Designing a Minibinder Against an XRE Family Transcriptional Regulator

The target is an XRE family transcriptional regulator, possibly one domain of it: MNSKKLTAEELTEKQEKVKAWLHILDKIYGVKMNVFSKAIGIHNQNLHNFRKGKRGLTEEKTILLEKVIVLKYGRLLMLEDREYESISK
The starting minibinder is: SPELERARDMLKAELARAILLRMRYKKEGIGDPEALKAMIKKGKAVENDPDATPAEVRRAIREGRAVIRRARQ

Here is the predicted structure of the unmutated complex.
């Protein structure tokens, strides 16, 4: 009973954020995507299709996905963001 | 081709980074998140162009980085 109610705009923005995080973790850092599908209780193909824009995720699964990514990789992704901003000079 | 695939992966990474930067700028009320939004739209068009060459994809990356430099002001 811990999910927050989000507006449609808030949910869309959160989904765009987690997709961007997943791409960086996948293609830059080589993190296996099944870590996330297992952690949030969805089939690997459903996560793949979400990343491709072919299906959505529920608000609850989206919030859980965000939390799992932050727990495991939040510090890495924060450093990535700051370094990217810094070196684009 | 492997060269094109690698270039597209790099462009997609640049766009992912720009998306995250725009979200932070919009939340913090700094920089130019609308310039980043326009850059992301243009980059996605190149990413999705089946006829794009590796050079065109790399140019989109370079142009995107120039937008980021201007947008953080």
């Amino acid at each position: 009973m811990n999910s927050k109610k989000l507006t449609a705009e808030e949910l869309t923005e959160k989904q765009e954020k987690v997709k961007a995080w997943l791409h960086i973790l996948d293609k830059i850092y080589g993190v296996k995507m099944n870590v996330f599908s297992k952690a949030i209780g969805i089939h690997n193909q459903n996560l793949h299709n979400f990343r491709k824009g072919k299906r959505g995720l529920t608000e609850e699964k989206t919030i859980l996905l965000e939390k799992v990514i932050v727990l495991k990789y939040g510090r890495l992704l924060m450093l990535e963001d700051r370094e990217y901003e810094s070196i684009s000079k | 081709s492997p060269e094109l695939e690698r270039a597209r992966d790099m462009l997609k990474a640049e766009l992912a980074r720009a998306i995250l930067l725009r979200m932070r700028y919009k939340k913090e009320g700094i920089g130019d998140p609308e310039a980043l939004k326009a850059m992301i739209k243009k980059g996605k068009a190149v990413e999705n162009d089946p006829d794009a060459t590796p050079a065109e994809v790399r140019r989109a990356i370079r142009e995107g980085r120039a937008v980021i430099r201007r947008a953080r002001q």
Every structure and every change in binding described here is the output of a computer model judging predicted interfaces; nothing was measured.

1. Do Asp9Glu, Leu20Phe and Arg24Ala, all on the binder's first helix, strengthen or weaken the complex with the target? They weaken it severely, the model predicts, and the parent, here the starting design, stays. In the parent, Leu20 packs against target Lys17, Ala20 and Trp21, Arg24 forms salt bridges with target Asp81 and Glu85, and Asp9 lies loosely near target His23 and Lys27. The variant has no dependable predicted pose, so its new contacts cannot be read. Alanine has no charge to offer the two acids, which probably hurts, but the three changes are not separated.

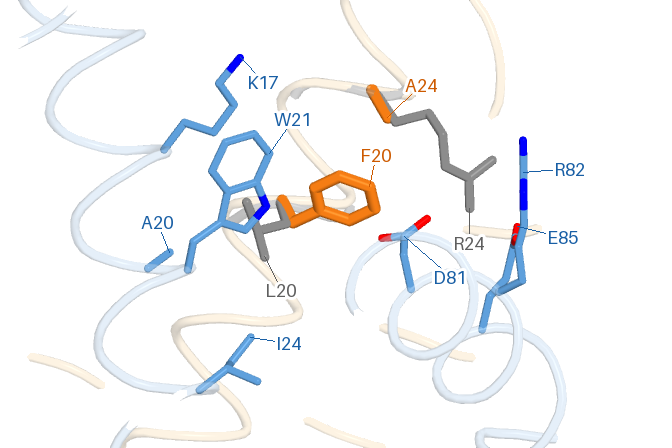
Leu20Phe and Arg24Ala laid onto the earlier pose, near target Lys17, Ala20, Trp21, Ile24, Asp81, Arg82 and Glu85; old side chains are gray, new ones orange and target residues blue. Throughout, dashed lines are the polar contacts of just the one model drawn; some don't hold up in repeat predictions, and the text doesn't count them.

2. Would Met23Tyr on the first helix, with Ile68Tyr and Arg69Gln on the third, strengthen how the binder grips the target? No, the predicted grip is far weaker, and the parent is unchanged. Met23 packs on target Glu13 and Lys17; Tyr23 keeps only Lys17. Tyr68 still packs on target Tyr84 and gains a hydrogen bond to its backbone, but loses Ser88. Arg69 packs on target Ser88 and Lys89, while Gln69 holds nothing steadily. Binder Arg72 also loses its hydrogen bond to the backbone of target Glu85. The losses seem to outweigh the one new bond, though no single change can be blamed.

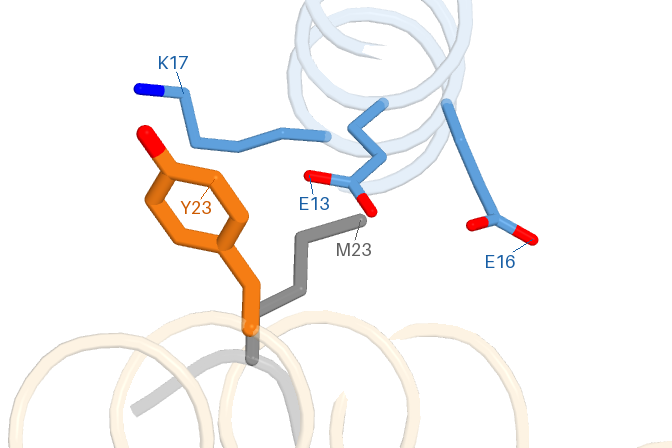
Met23Tyr beside target Glu13, Glu16 and Lys17.

3. What do Asp9Glu, Lys12Val and Glu14Val, spaced along the first helix, do to binding? They weaken it by a wide margin in the model, so the parent remains. Glu9 gains a salt bridge with target Lys27, where Asp9 had only a loose touch, and Val12 still packs on target His23 as Lys12 did. Glu14, however, hydrogen-bonds to target Tyr84 and packs on it, whereas Val14 hardly reaches it. Valine's side chain cannot hydrogen-bond, which may explain part of the loss, but the changes came together.

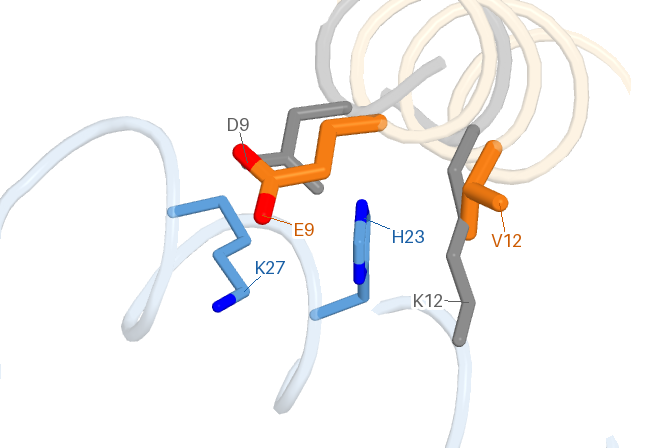
Asp9Glu and Lys12Val beside target His23 and Lys27.

4. With Leu20Phe and Arg24Lys on the first helix, is binding to the target tightened or loosened? Greatly loosened, by the model's estimate, and the parent stays. Leu20 sits against target Lys17, Ala20 and Trp21; Arg24 bridges target Asp81 and Glu85, packing on target Arg82 despite the like charge. No trustworthy pose emerges for the variant, so its contacts cannot be compared. Lysine keeps the positive charge, so the bulkier phenylalanine may be a poor fit, but this pair alone cannot settle that.

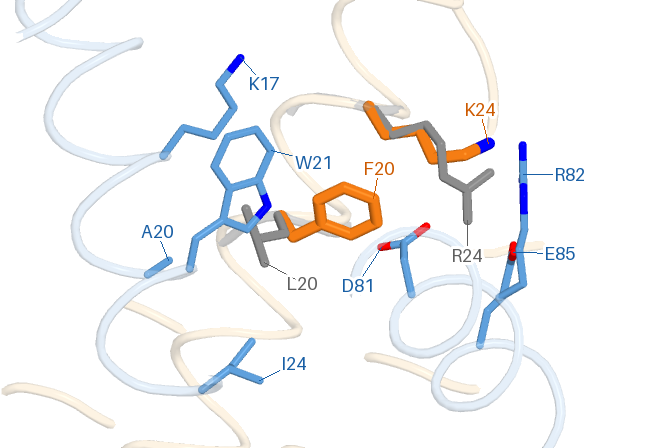
Leu20Phe and Arg24Lys laid onto the earlier pose, near target Lys17, Ala20, Trp21, Ile24, Asp81, Arg82 and Glu85.

5. Say what Arg17Leu and Met23His on the first helix, with Arg72Lys on the third, do to the interaction with the target. They loosen it drastically, by prediction, and the parent is kept. Arg17 pairs with target Glu80 and packs on target Ile24 and Tyr84; Met23 covers target Glu13 and Lys17; Arg72 packs on target Glu85 and Lys89 and hydrogen-bonds to the backbone of Glu85. The model cannot place the variant reliably. Leucine cannot replace Arg17's charge opposite Glu80, a likely cost, though its share is unknown.

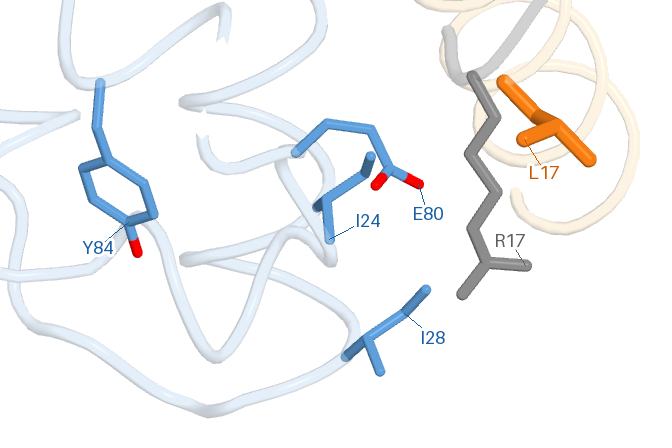
Arg17Leu near target Ile24, Ile28, Glu80 and Tyr84.

6. Do Arg22Leu on the first helix and Lys44Ala on the second strengthen or weaken the complex with the target? They strengthen it, the model predicts, and both are carried forward in a new parent. Arg22 has no steady target contact before or after, and Lys44 gives up only a faint touch on target Glu16. The gains lie elsewhere: binder Asp9 forms a salt bridge with target Lys27, Arg6 hydrogen-bonds to that lysine's backbone, and Met10 packs on target Ile28. Arg17, Leu21 and Arg24 each lose some packing. The new charge pairing may help, but the contacts do not show which change brings it about.

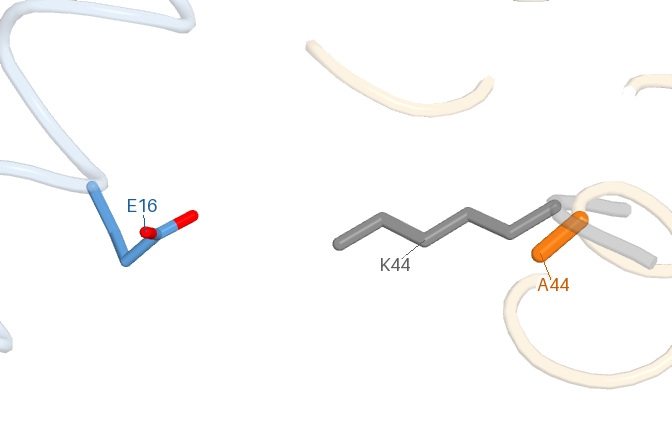
Lys44Ala near target Glu16.

7. Would Lys27Ser on the binder's first helix, Glu47Phe on its second and Arg72Gln on its third strengthen how it grips the target? No, the grip is predicted to weaken greatly, and the parent holds. Binder Lys27 and Glu47 have no steady target contact. Arg72 now forms a salt bridge with target Asp81, hydrogen-bonds to its backbone and packs on it and on Tyr84. The variant yields no pose worth reading. Glutamine is uncharged and cannot keep that salt bridge, a plausible part of the loss, but the other two changes may matter too.

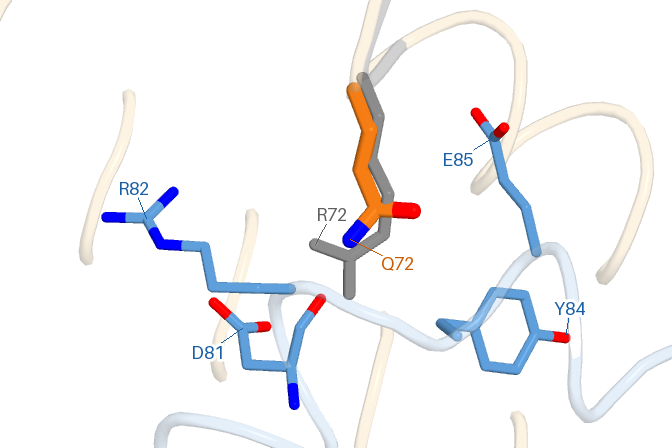
Arg72Gln laid onto the earlier pose, near target Asp81, Arg82, Tyr84 and Glu85.

8. What does Arg72Ser, alone on the third helix, do to binding? It weakens it heavily in the model, and the parent stays. Arg72's salt bridge, hydrogen bond and packing at target Asp81 disappear, as does its packing on Tyr84; Ser72 only grazes target Glu85 and Lys89. Arg17 regains packing on target Ile24 and adds Ile28, and Leu21 regains Glu85, but Arg6 loses its bond to the backbone of target Lys27. In this pose, a short, uncharged side chain probably cannot make up for the lost arginine.

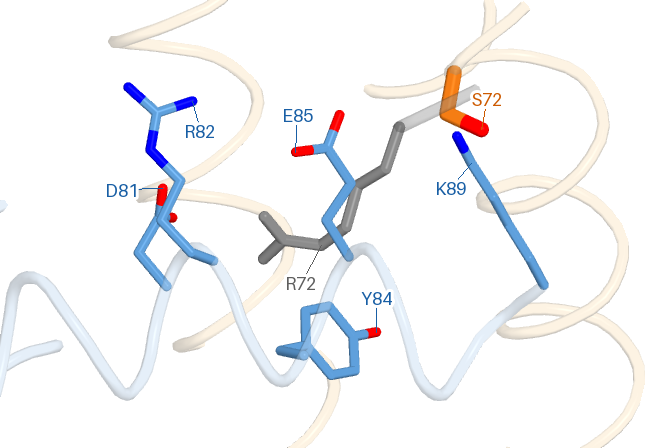
Arg72Ser near target Asp81, Arg82, Tyr84, Glu85 and Lys89.

9. With Glu47Phe alone on the second helix, is binding to the target tightened or loosened? Loosened, and by a lot, according to the prediction; the parent stays. Neither Glu47 nor Phe47 has a steady target contact in this pose, and no other contact is seen to change. The contacts therefore do not explain the result.

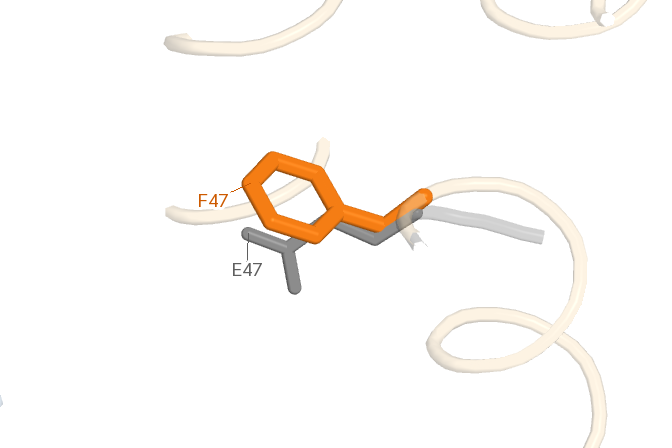
Glu47Phe, with no target residue close enough to be drawn.

10. Say what Ala7Glu on the first helix, with Val57Leu and Arg72Ser on the third, does to the interaction with the target. It tightens it, the model predicts, and all three are carried into a new parent. Residues 7 and 57 touch nothing on the target before or after. Ser72 gives up the arginine's contacts with target Asp81 and Tyr84 and packs on Lys89. The whole pose shifts: Arg17 packs on target Ile24 and Ile28, and Ala18 on Tyr84, while some contacts of Arg6, Asp9 and Met10 are lost. Serine at 72 fared badly alone, so its effect seems to depend on its companions and the pose.

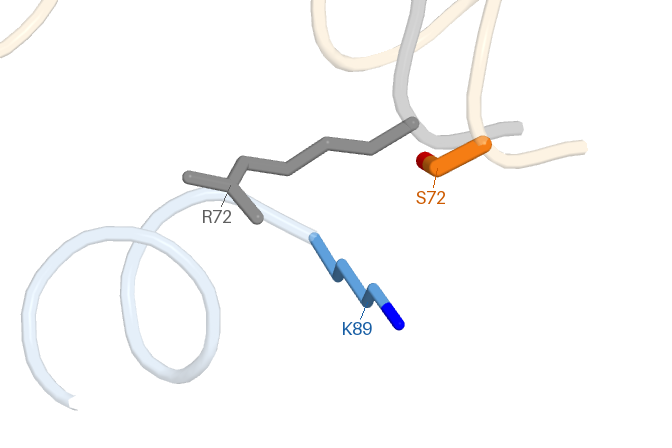
Arg72Ser near target Lys89, with the old binder laid onto the new pose.

11. Do Lys12Arg and Arg17Glu on the first helix, with Glu47Leu on the second, strengthen or weaken the complex with the target? They weaken it badly, by the model's reckoning, and the parent is retained. Lys12 lies near like-charged target Lys52; Arg12 packs on target His23 instead. In the shifted pose Glu47 hydrogen-bonds to His23 and packs on it, uneasily close to target Glu16, while Leu47 packs on Ala20. Glu17 keeps only Ile24, losing Ile28, Tyr84 and the salt bridge with target Glu80. Putting an acid where a base met an acid is the likeliest harm, though it is not isolated.

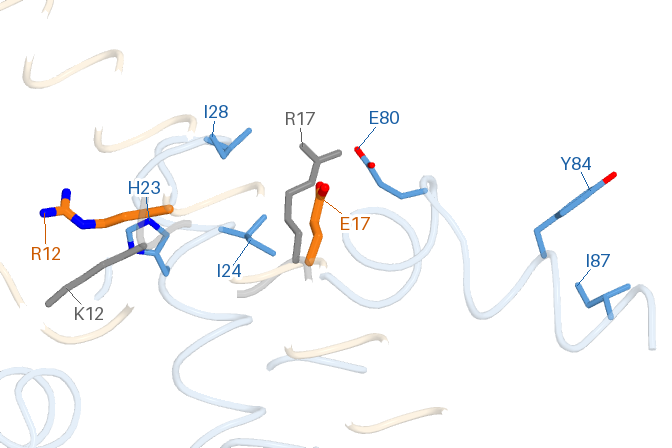
Arg17Glu and Lys12Arg near target His23, Ile24, Ile28, Glu80, Tyr84 and Ile87.

12. Would Met10Ile and Leu20Ala on the first helix, with Asn48Asp on the second, strengthen how the binder grips the target? No, a far weaker grip is predicted, and the parent stands. Met10 only brushes target Lys27, but Leu20 packs on target Lys17, Ala20 and Trp21, and Asn48 hydrogen-bonds to target Glu16 and Lys19. The variant's pose is too uncertain to interpret. Alanine offers much less nonpolar surface than leucine, a probable cost that cannot be separated from the rest.

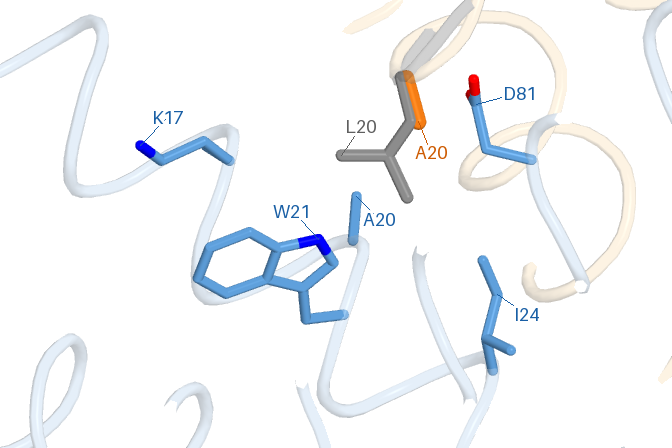
Leu20Ala laid onto the earlier pose, near target Lys17, Ala20, Trp21, Ile24 and Asp81.

13. What does Arg24Lys, alone on the first helix, do to binding? It weakens it in the model, clearly but less drastically than many changes here, and the parent stays. Arg24 forms salt bridges with target Asp81 and Glu85 and packs on Asp81; Lys24 keeps only the bridge to Glu85. Binder Ser72 also stops packing on target Lys89. Both side chains are positive, so arginine's larger charged group may be what lets it serve both acids.

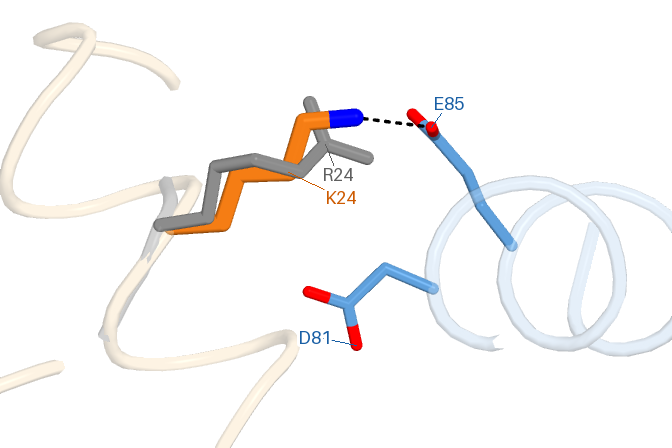
Arg24Lys near target Asp81 and Glu85.

14. With Asp9Gly, Leu21Phe and Met23Phe along the first helix, is binding to the target tightened or loosened? Much loosened, the model suggests, and the parent remains. Phe21 still packs on target Tyr84 and Glu85, and Phe23 keeps target Glu16 and Lys17 while adding Glu13. Gly9, though, loses Asp9's salt bridge with target Lys27. Tyr25 no longer packs on target Glu85, and binder Arg65 loses its bond to the backbone of Ile87. Losing the charge at position 9 probably costs something, but the phenylalanines cannot be cleared.

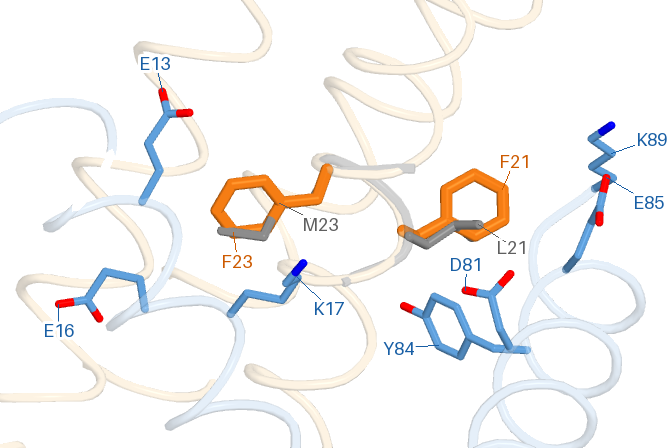
Leu21Phe and Met23Phe near target Glu13, Glu16, Lys17, Asp81, Tyr84, Glu85 and Lys89.

15. Say what Glu47Phe, made alone on the second helix of the current parent, does to the interaction with the target. It tightens it, by prediction, and is carried forward in a new parent. Glu47 hydrogen-bonds to target His23 and packs on it, but lies close to like-charged Glu16. Phe47 packs on target Lys19 and His23. Binder Met10 and Lys12 gain packing on Ile28 and His23, while Arg17 loses Ile24 and Ile28. Removing the clash of charges and adding an aromatic surface may both help. The same change failed in the earlier pose, where position 47 had no steady contact.

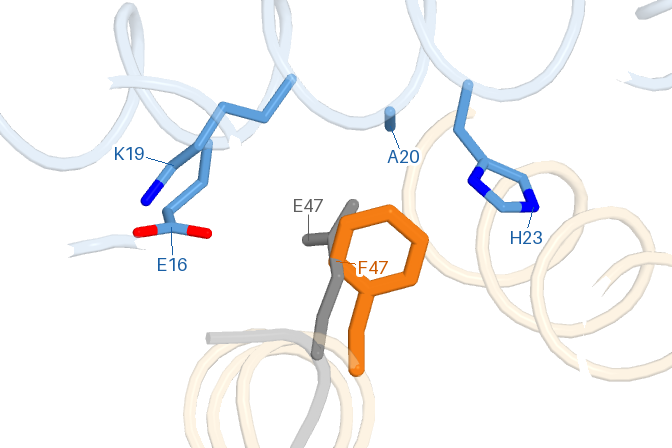
Glu47Phe near target Glu16, Lys19, Ala20 and His23.

16. Does Phe47Ile, alone on the second helix, strengthen or weaken the complex with the target? It weakens it greatly in the model's view, and the parent keeps Phe47. That phenylalanine packs on target Lys19 and His23; with isoleucine, the model finds no pose it can trust. Isoleucine is also nonpolar but smaller and not aromatic, so it probably covers these two residues less well.

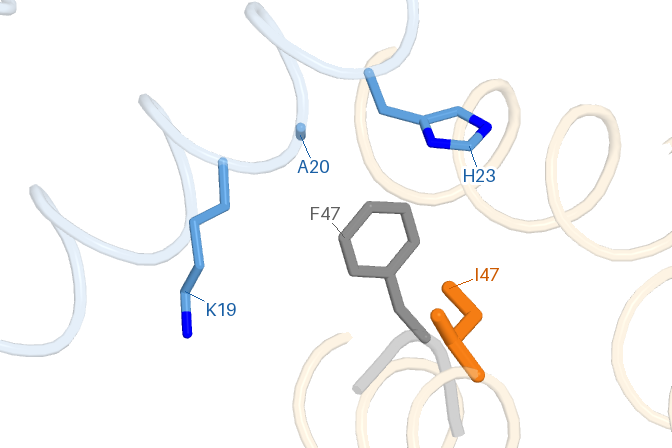
Phe47Ile laid onto the earlier pose, near target Lys19, Ala20 and His23.

17. Would Glu14Asp and Leu21Val on the first helix, with Lys37Arg on the second, strengthen how the binder grips the target? No, predicted binding stays roughly where it was, and the parent is kept. Asp14 bonds to target Tyr84 through its backbone, losing the side-chain packing. Val21 still packs on target Tyr84 and Glu85, and Arg37 keeps the salt bridge with target Glu9. Contacts gained by Arg17 and Arg65 accompany losses at Ala13 and Ala18. The mild swaps perhaps balance out, since each keeps its residue's charge or nonpolar character.

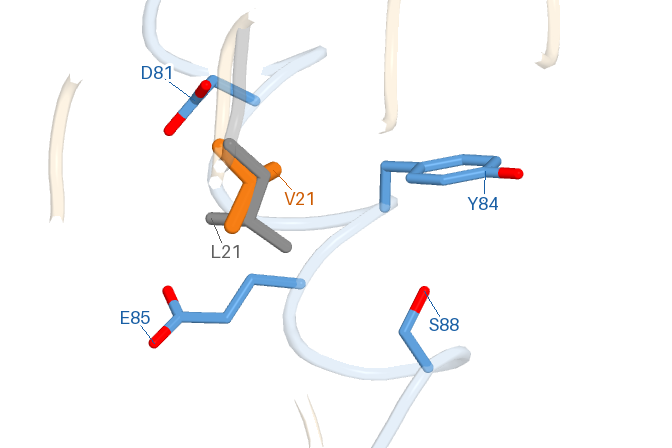
Leu21Val near target Asp81, Tyr84, Glu85 and Ser88.

The overall best is the parent holding Ala7Glu, Arg22Leu, Lys44Ala, Glu47Phe, Val57Leu and Arg72Ser, with binding predicted to be far better than the start: SPELERERDMLKAELARAILLLMRYKKEGIGDPEALKAMIKKGAAVFNDPDATPAELRRAIREGRAVIRRASQ

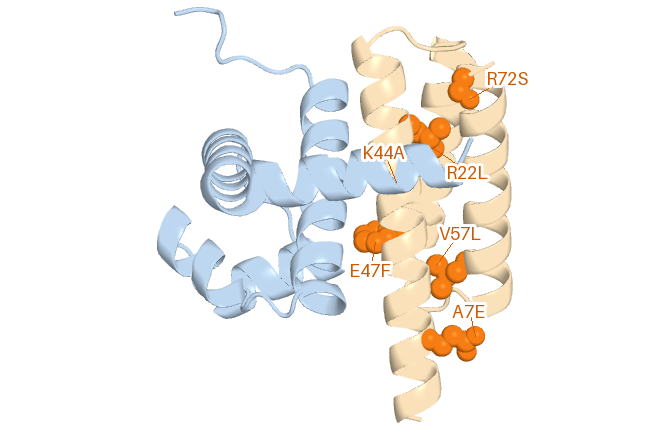
The whole final complex, with the target pale blue, the binder pale orange and the side chains that differ from the start shown as orange spheres.

What does this target want from a binder? The predictions favor a first helix that matches nonpolar to nonpolar and charge to opposite charge. Leu20 rests on target Lys17, Ala20 and Trp21, and both phenylalanine and alanine there appeared only in losing combinations, so leucine looks the safer choice. Arg24 has the clearest support: lysine alone was worse against target Asp81 and Glu85. A positive residue at 17, facing target Glu80, and an acid at 9, facing target Lys27, also look sensible, though neither was tested alone. At 14, an acid near target Tyr84 seems preferable to valine, again with doubt.

On the second helix, position 47 favors phenylalanine against target Lys19 and His23, and isoleucine is best avoided, but only in the later pose. On the third, serine at 72 is favored only in company with the changes at 7 and 57. The predictions therefore favor retesting a failed change once the pose has moved, and avoiding the loss or reversal of charges that face opposite charges on the target.